The starting design is a nanobody modelled against a DUF4174 domain-containing protein from Algoriphagus.

Target sequence: MNWLIAFVFMSLFQKDCVPEDLLWKHRILIYTGEGDFSAWLSEDLAKDLTTRKLLYFQFREYKLRNSNFKEPIQSVAFLRKLELDPTVKEKWVLIGLDGGIKNSGIGTPTPAAIFRIIDAMPMRQFEIRPGDK

Starting nanobody: EVQLVESGGGLVQPGGSLRLSCAASGSISSINSAAWYRQAPGKGRELVAGIGSSSSTNYADSVKGRFTISRDNAKNTLYLQMNSLRPEDTAVYYCAFSIRPRGSSEYTPYWGQGTLVTVSS

In silico complex, binder last:
């Protein structure tokens, strides 16, 4: 048997990530729109994102534009979380560790505003350690 | 009005097995997801395993292959099958459910009181 054929079959059956695969591991920000998302792309945010377990997914015209998640995703499954009204062109949702939508809004979310929302969550307060003082 | 009741903890020898259960009851409209956490003496609380409504699961690296999370949606019950137990698995185990109570529009996490698992010879 040709192992190359077996390898191709295994690749065809690999499942791209859906939001449910991230439950209890990550908080998820999903954004669609034409706004300036450049603040999120700064390398200076890496530690702040990691400590909050936050992954972001910027979409434009239904296509993933930027993310700090490095594996393939099923874009339709992420976009579905936005629950877009046909008249809404710009929206974000913030999904907590438990998979619940914790907040949403119109416009371009800023890292500072999202971090404040996360830091007020009961699960986040539970995660904060004395070593962070 | 929502209550979580954990059971199944106890003392077991290394290499042994235990099955933890956690039942959610009360004024529940729906359940989104669930998880097991544990807290070892002198340590912080850590995720052990999580499960979604679509049977998607994830595990901490330290338990992968030994522990299995599952749920019974008809009984609102979460399980953790723990096999090949090691002394470092000794901890208080907590269940968590993401629950939307009746009369609420939002899911929030609810915690059990914990059940002790001791792995010792």
């Amino acid at each position: 048997m040709n192992w190359l054929i077996a390898f191709v079959f295994m690749s065809l059956f690999q499942k791209d990530c859906v939001p449910e695969d991230l439950l209890w591991k990550h908080r998820i920000l999903i954004y669609t729109g034409e706004g300036d998302f450049s603040a999120w792309l700064s390398e200076d945010l890496a530690k702040d994102l990691t400590t909050r377990k936050l992954l972001y997914f910027q979409f434009r015209e239904y296509k993933l534009r930027n993310s700090n998640f490095k594996e393939p995703i099923q874009s339709v499954a992420f976009l579905r979380k936005l629950e877009l009204d046909p008249t809404v062109k710009e929206k974000w949702v913030l999904i907590g560790l438990d998979g619940g939508i914790k907040n949403s809004g119109i416009g371009t979310p800023t890292p500072a505003a999202i971090f404040r929302i996360i830091d007020a969550m009961p699960m986040r307060q539970f995660e904060i350690r004395p070593g962070d003082k | 009005e929502v209550q979580l009741v954990e059971s199944g903890g106890g003392l077991v020898q290394p290499g042994g097995s235990l099955r933890l259960s956690c039942a959610a009851s009360g004024s529940i409209s729906s359940i989104n997801s669930a998880a097991w956490y544990r807290q070892a003496p002198g340590k912080g609380r850590e995720l052990v395993a999580g499960i979604g409504s679509s049977s998607s699961t994830n595990y901490a690296d330290s338990v992968k292959g030994r522990f299995t999370i599952s749920r019974d949606n008809a009984k609102n019950t979460l399980y953790l099958q723990m096999n090949s137990l090691r002394p470092e698995d000794t901890a208080v185990y907590y269940c968590a459910f993401s629950i939307r109570p009746r009369g609420s529009s939002e899911y929030t996490p609810y915690w059990g009181q914990g059940t002790l698992v001791t792995v010792s010879s």

Residues are numbered sequentially along each chain, not by an antibody scheme. All structures and changes in binding described here come from computer prediction, with no laboratory measurement.

The nanobody sits against two target loops, one carrying Leu23, Trp24 and Lys25, the other Asp98. Its Ala35, Tyr37, Leu47 and Ala96 gather around Trp24, while its Asn32, Ser33 and Ser98 hydrogen-bond to Asp98. Nearby, the binder's Pro109, Trp111 and Arg45 rest on a target helix bearing Met123 and Phe126.

Q: What happens when the binder's Ala35 goes to Val and Ser98 to Tyr?

A: Predicted binding is much weaker, and the variant has no reliable pose. Ala35 lay against the target's Trp24, and Ser98 hydrogen-bonded to the target's Asp98. Both replacements are larger, so crowding is plausible, though either could be responsible.

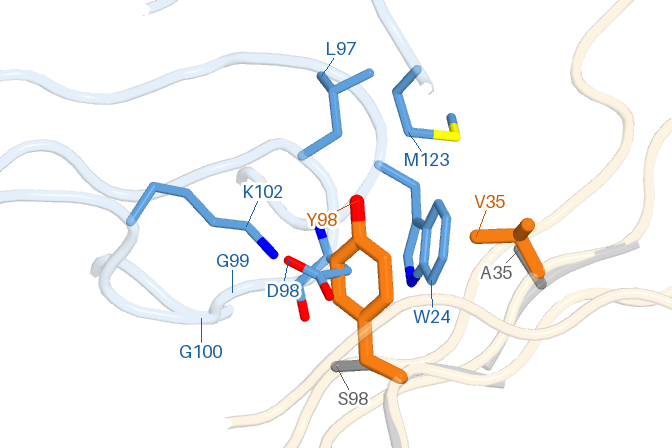
Ala35 to Val and Ser98 to Tyr, overlaid on the earlier pose near target Trp24 and Asp98, with old side chains gray, new ones orange and target residues blue. Throughout, dashed lines are the polar contacts of just the one model drawn; only those that persist from model to model count as bonds in the text.

Q: What about binder Ser98 to Asp alone?

A: The variant scores far below the starting design and cannot be placed confidently. A hydroxyl that bonded to the target's Asp98 becomes a carboxylate, which would probably repel that residue.

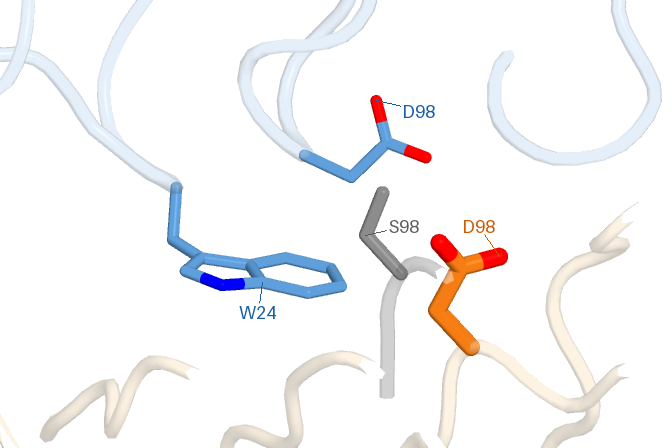
Binder Ser98 to Asp, with target Trp24 and Asp98.

Q: How do Ile51 to Val and Tyr107 to Trp fare?

A: The modelled interaction gets weaker, and the pose becomes uncertain. Ile51 only grazed the target's Leu23, and Tyr107 bonded to the target's Lys102 through its backbone, which Trp also has. These contacts do not explain the loss.

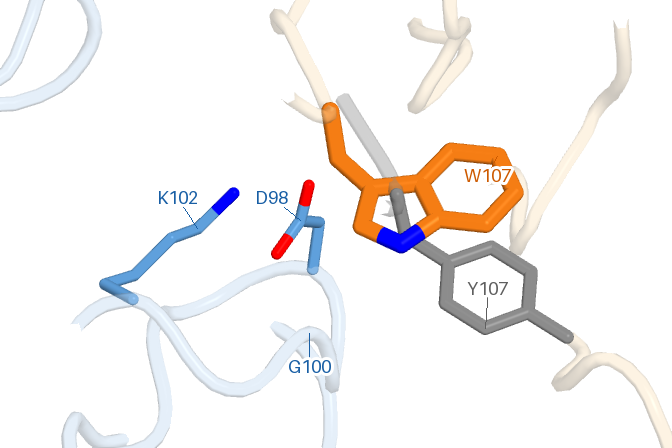
Tyr107 to Trp, with target Asp98, Gly100 and Lys102.

Q: What comes of Gly52 to Leu with Ser56 to Tyr?

A: Predicted binding is about the same, so the starting design stays. Gly52 brushed the target's Leu23, and Ser56 hydrogen-bonded to its Asp21. Both new side chains instead lie against the target's Glu20, perhaps trading a polar bond for packing of similar value.

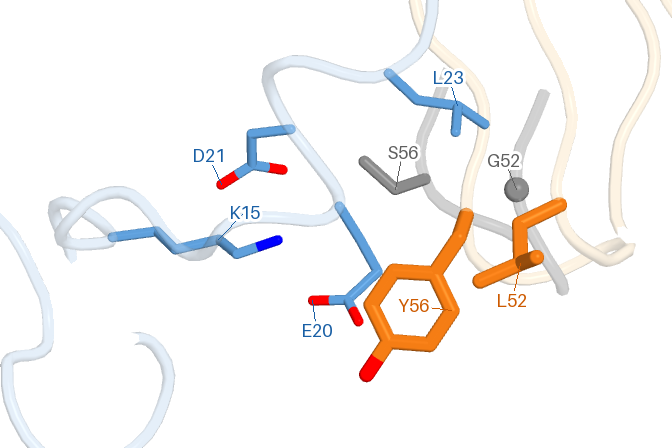
Gly52 to Leu and Ser56 to Tyr, with target Glu20, Asp21 and Leu23.

Q: What does Ser33 to Glu do?

A: It is expected to reduce affinity sharply, and no dependable pose emerges. This CDR1 serine links both target loops, touching Leu23 and hydrogen-bonding to Trp24 and the backbone of Asp98. A longer, charged side chain probably cannot fit the same space.

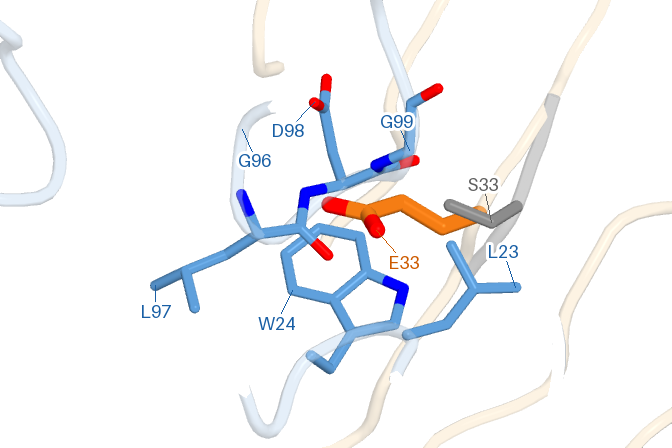
Ser33 to Glu, overlaid on the earlier pose near target Leu23, Trp24 and Asp98.

Q: And Ile51 to Trp together with Ser98 to Asn?

A: The pair is computed to be unfavorable, with the pose left in doubt. Asn can donate a hydrogen bond but may not match serine's geometry at the target's Asp98. Trp also adds bulk where Ile51 scarcely met the target's Leu23, so the cause is unresolved.

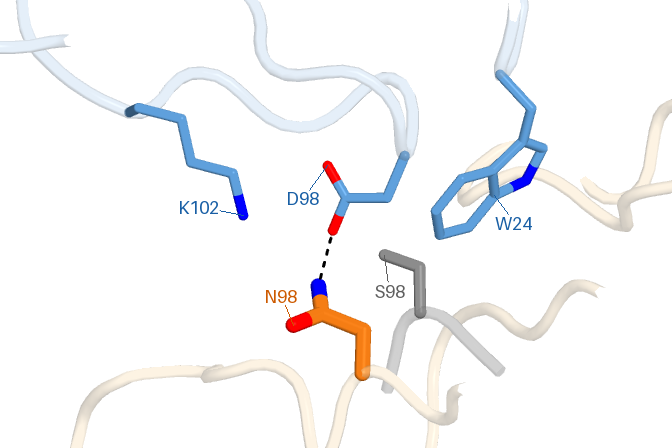
Binder Ser98 to Asn, with target Trp24, Asp98 and Lys102.

Q: How does the design respond to Asn32 to Tyr and Ser33 to Lys?

A: The modelled interaction gets much weaker, without a trustworthy pose. Both original residues hydrogen-bonded to the backbone of the target's Asp98. Long side chains of either charge have now accompanied large losses at position 33, suggesting a size limit, although Tyr32 may contribute here.

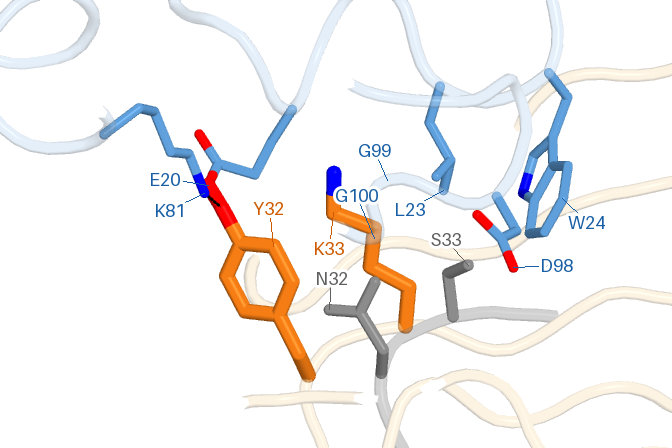
Asn32 to Tyr and Ser33 to Lys, with target Leu23, Trp24 and Asp98.

Q: What is the effect of Ala96 to Val?

A: Predicted binding is stronger, and this variant becomes the current lead. At the base of CDR3, Val meets the target's Trp24 as Ala did, and its extra methyl groups probably fill the hydrophobic space better. The binder's Tyr37 now reaches the target's Met123, and its Tyr59 backbone bonds to the target's Lys25. Binder Lys64 also comes near Lys25, a possible repulsion.

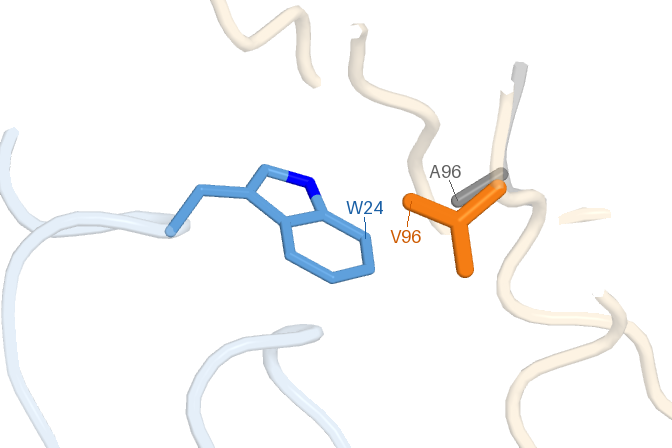
Ala96 to Val, with target Trp24.

Q: With Val96 in place, what follows from Gly50 to Leu and Asn58 to Ala?

A: The variant scores far below the current lead, and its placement is unreliable. Ala cannot make Asn58's side-chain hydrogen bonds to the backbone of the target's Asp21 and Leu23. Leu adds bulk where Gly50 skimmed the target's Trp24. Either could account for the drop.

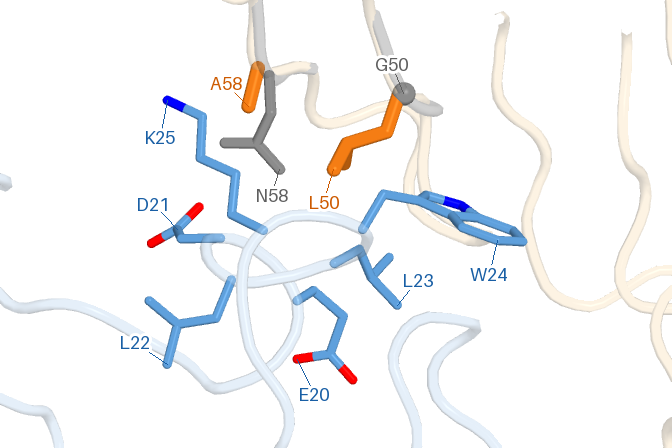
Gly50 to Leu and Asn58 to Ala, overlaid on the earlier pose near target Asp21, Leu23, Trp24 and Lys25.

Q: What about Asn32 to Arg with Tyr59 to Leu?

A: Together they are expected to enhance affinity, and both are carried forward. Arg32 exchanges a hydrogen bond to the backbone of the target's Asp98 for a salt bridge with its side chain. It also lies along the target's Asp98 and Gly100, despite the like charge of nearby Lys102. Leu59 keeps the backbone bond to the target's Lys25. Elsewhere, binder Pro109 gains contact with Pro122, while Tyr37 loses Met123. The salt bridge is a likely source of the gain, but Arg32 is not tested alone.

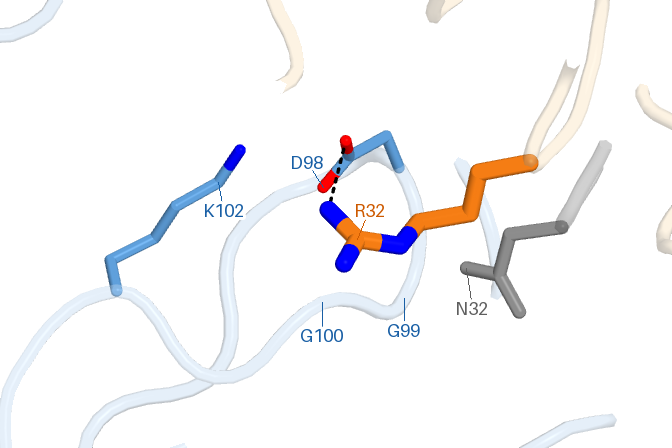
Asn32 to Arg, with target Asp98, Gly99, Gly100 and Lys102.

Q: How do Gly52 to Ala and Ser56 to Gly compare with the current lead?

A: Predicted binding is far weaker. Ala52 grazes the target's Leu23 as Gly did, and Gly56 loses what had become a faint touch on the target's Glu20. The larger change is indirect: binder Arg32 shifts toward the target's Gly99 and loses its salt bridge to Asp98. Altered CDR2 flexibility might be the cause, since the larger Leu52 was tolerated alongside Tyr56.

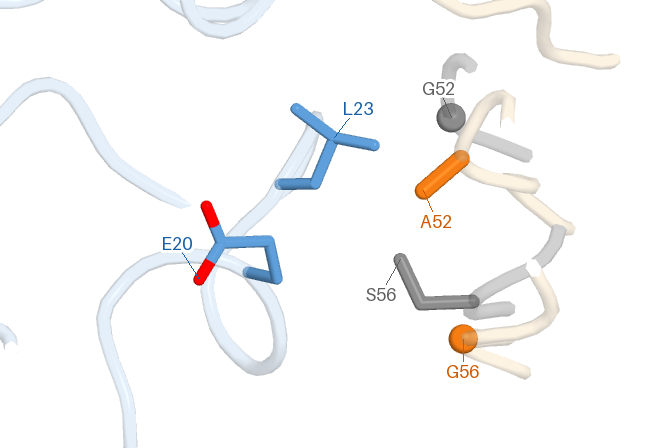
Gly52 to Ala and Ser56 to Gly, with target Glu20 and Leu23.

Q: What happens with Gly50 to Val by itself?

A: It is computed to be strongly unfavorable, and the model finds no convincing pose. Taken with the earlier Leu variant, this suggests that Gly50's light contact with the target's Trp24 conceals a lack of room for a bulky side chain.

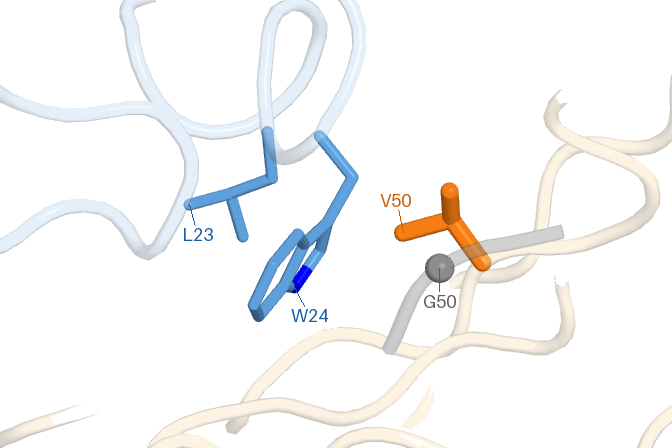
Gly50 to Val, with target Leu23 and Trp24.

Q: What do Ile51 to Arg and Ser98 to Lys bring?

A: The modelled interaction gets much weaker, and the pose is again uncertain. Lys could complement the target's Asp98 in charge, but may be too long for the space serine occupies. Arg51 could also disturb the nanobody's fold, as Ile51 hardly touches the target and may point inward.

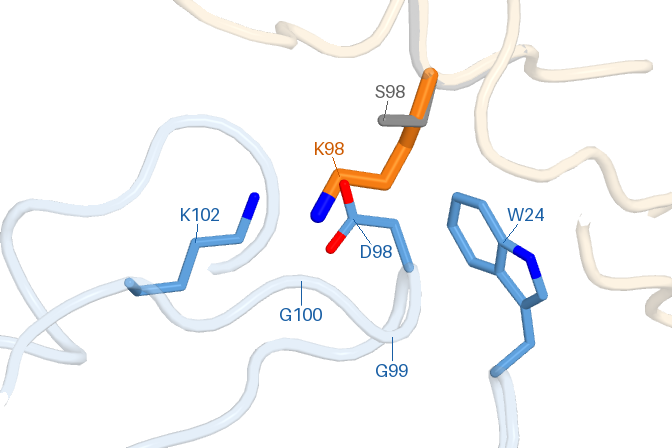
Binder Ser98 to Lys, overlaid on the earlier pose near target Trp24, Asp98 and Lys102.

Q: How does Ser56 to Tyr fare when paired with Pro109 to Ile?

A: This variant scores above the current lead and replaces it. Where Ser56 only brushed the target's Glu20, Tyr spreads across Val18, Glu20 and Asp21. Ile109 keeps proline's contact with the target's Met123 and exchanges Pro122 for Asp98. Binder Tyr37 now reaches Met123 and Phe126, and Arg32 adds Gly99. Broader packing probably helps, but Tyr56 brought no net gain alongside Leu52, so neither substitution can take sole credit.

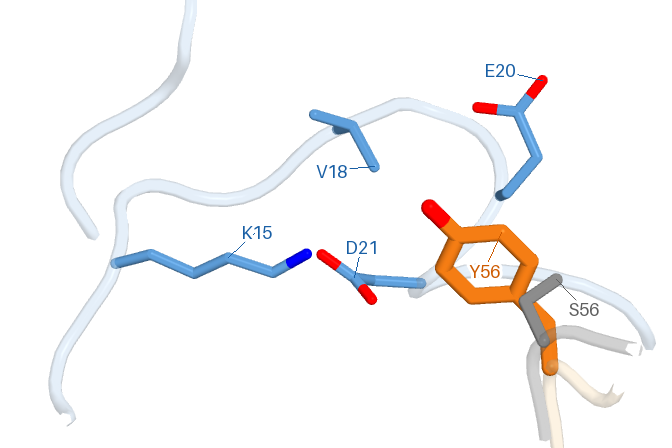
Ser56 to Tyr, with target Val18, Glu20 and Asp21.

Q: What does Ser54 to Glu do?

A: Predicted binding is essentially unchanged, and the substitution is not kept. Neither side chain makes lasting contact with the target, so the added charge probably faces solvent.

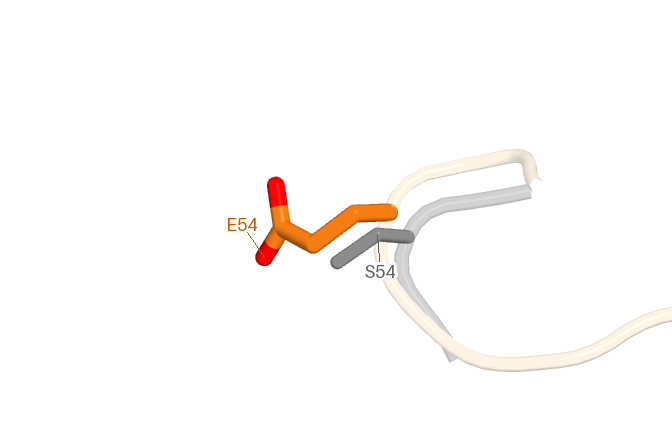
Ser54 to Glu, with no target residue close enough to draw.

Q: What about Ala34 to Ser with Val96 back to Ala?

A: The pair is expected to reduce affinity. Ser34 preserves the backbone bond to the target's Trp24. In the current lead, Val96 touches Trp24, Met123 and Phe126, whereas Ala reaches only Trp24. The binder's Tyr37, Arg45 and Tyr94 also lose interactions with Phe126, although Ile109 gains Trp24. Given valine's earlier gain on its own, its removal is the likelier cause.

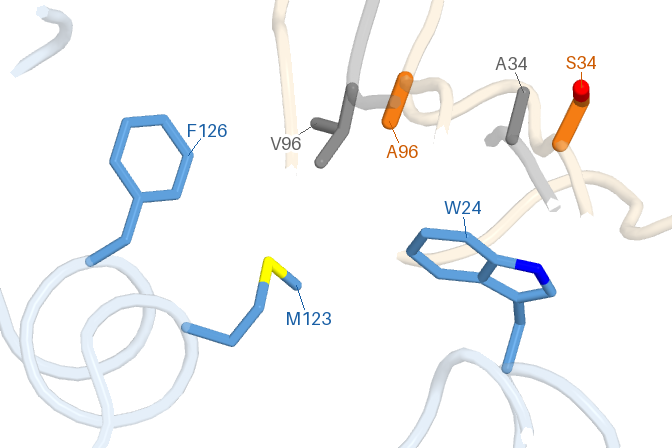
Ala34 to Ser and Val96 to Ala, with target Trp24, Met123 and Phe126.

Q: How do Arg32 to Gln and Asn58 to Gln turn out?

A: The variant scores below the current lead. Gln32 hydrogen-bonds to the backbone of the target's Gly100 but cannot form the salt bridge with Asp98. The longer Gln58 still touches the target's Lys25 and bonds to the Asp21 backbone, but loses the bond to Leu23. Framework contacts with the target's Phe126 also fall away. Both substitutions may contribute.

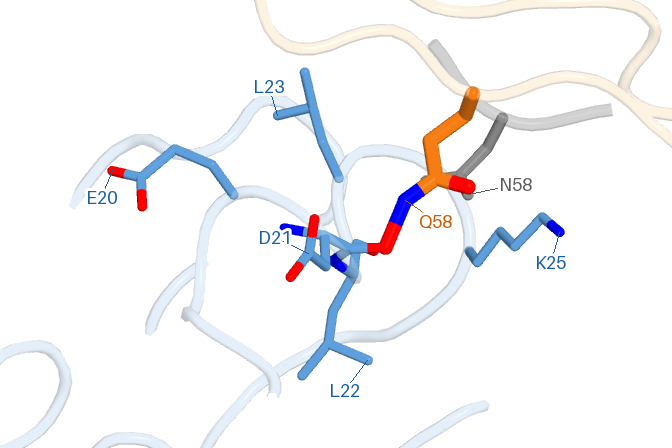
Asn58 to Gln, with target Asp21, Leu23 and Lys25.

Q: What is the effect of Ser55 to Arg?

A: The modelled interaction holds roughly steady, and the current lead stays. Like its neighbor at position 54, this CDR2 residue has no steady hold on the target before or after substitution.

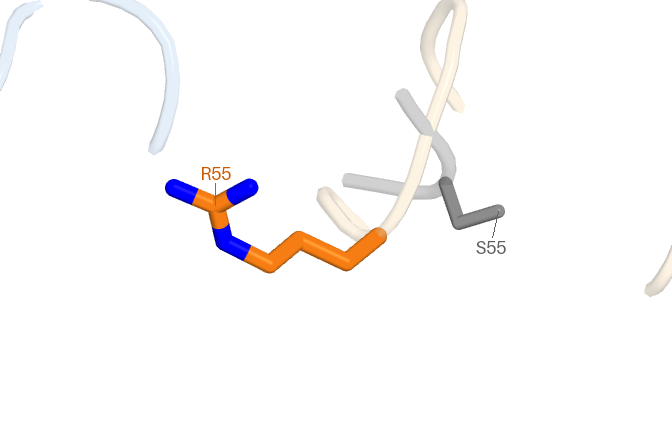
Ser55 to Arg, with no target residue close enough to draw.

The best design overall carries Asn32 to Arg, Ser56 to Tyr, Tyr59 to Leu, Ala96 to Val and Pro109 to Ile. Its predicted binding is far stronger than the starting design's, and its interface is modelled with confidence.

Final nanobody: EVQLVESGGGLVQPGGSLRLSCAASGSISSIRSAAWYRQAPGKGRELVAGIGSSSYTNLADSVKGRFTISRDNAKNTLYLQMNSLRPEDTAVYYCVFSIRPRGSSEYTIYWGQGTLVTVSS

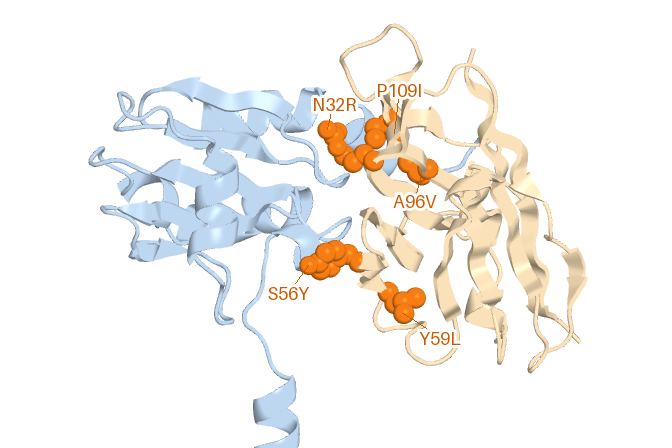
The final complex, with the target pale blue, the binder pale orange and side chains that differ from the start as orange spheres.

The predictions favor a close hydrophobic fit around the target's Trp24, Met123 and Phe126. Binder Val96 and Tyr37 touch all three, supported by Ala35, Leu47, Tyr94, Ile109 and Trp111. Val96 is the only gain shown by a single substitution.

At the target's Asp98 loop, they favor a long positive side chain at binder position 32 and small hydrogen-bonding serines at 33 and 98. Along the target's Val18 to Lys25 stretch, they favor Asn58 for bonds to the backbone and accommodate an aromatic ring at 56. Binder positions 34 and 59 bond through their own backbones, while 54 and 55 tolerate the charges tried without benefit.

The clearest things to avoid, by these predictions, are bulk at binder position 50, long charged residues at 33 and a negative charge at 98. Every variant replacing Ile51 or Asn58, and the one enlarging Ala35, also scores lower, though always with a second substitution present.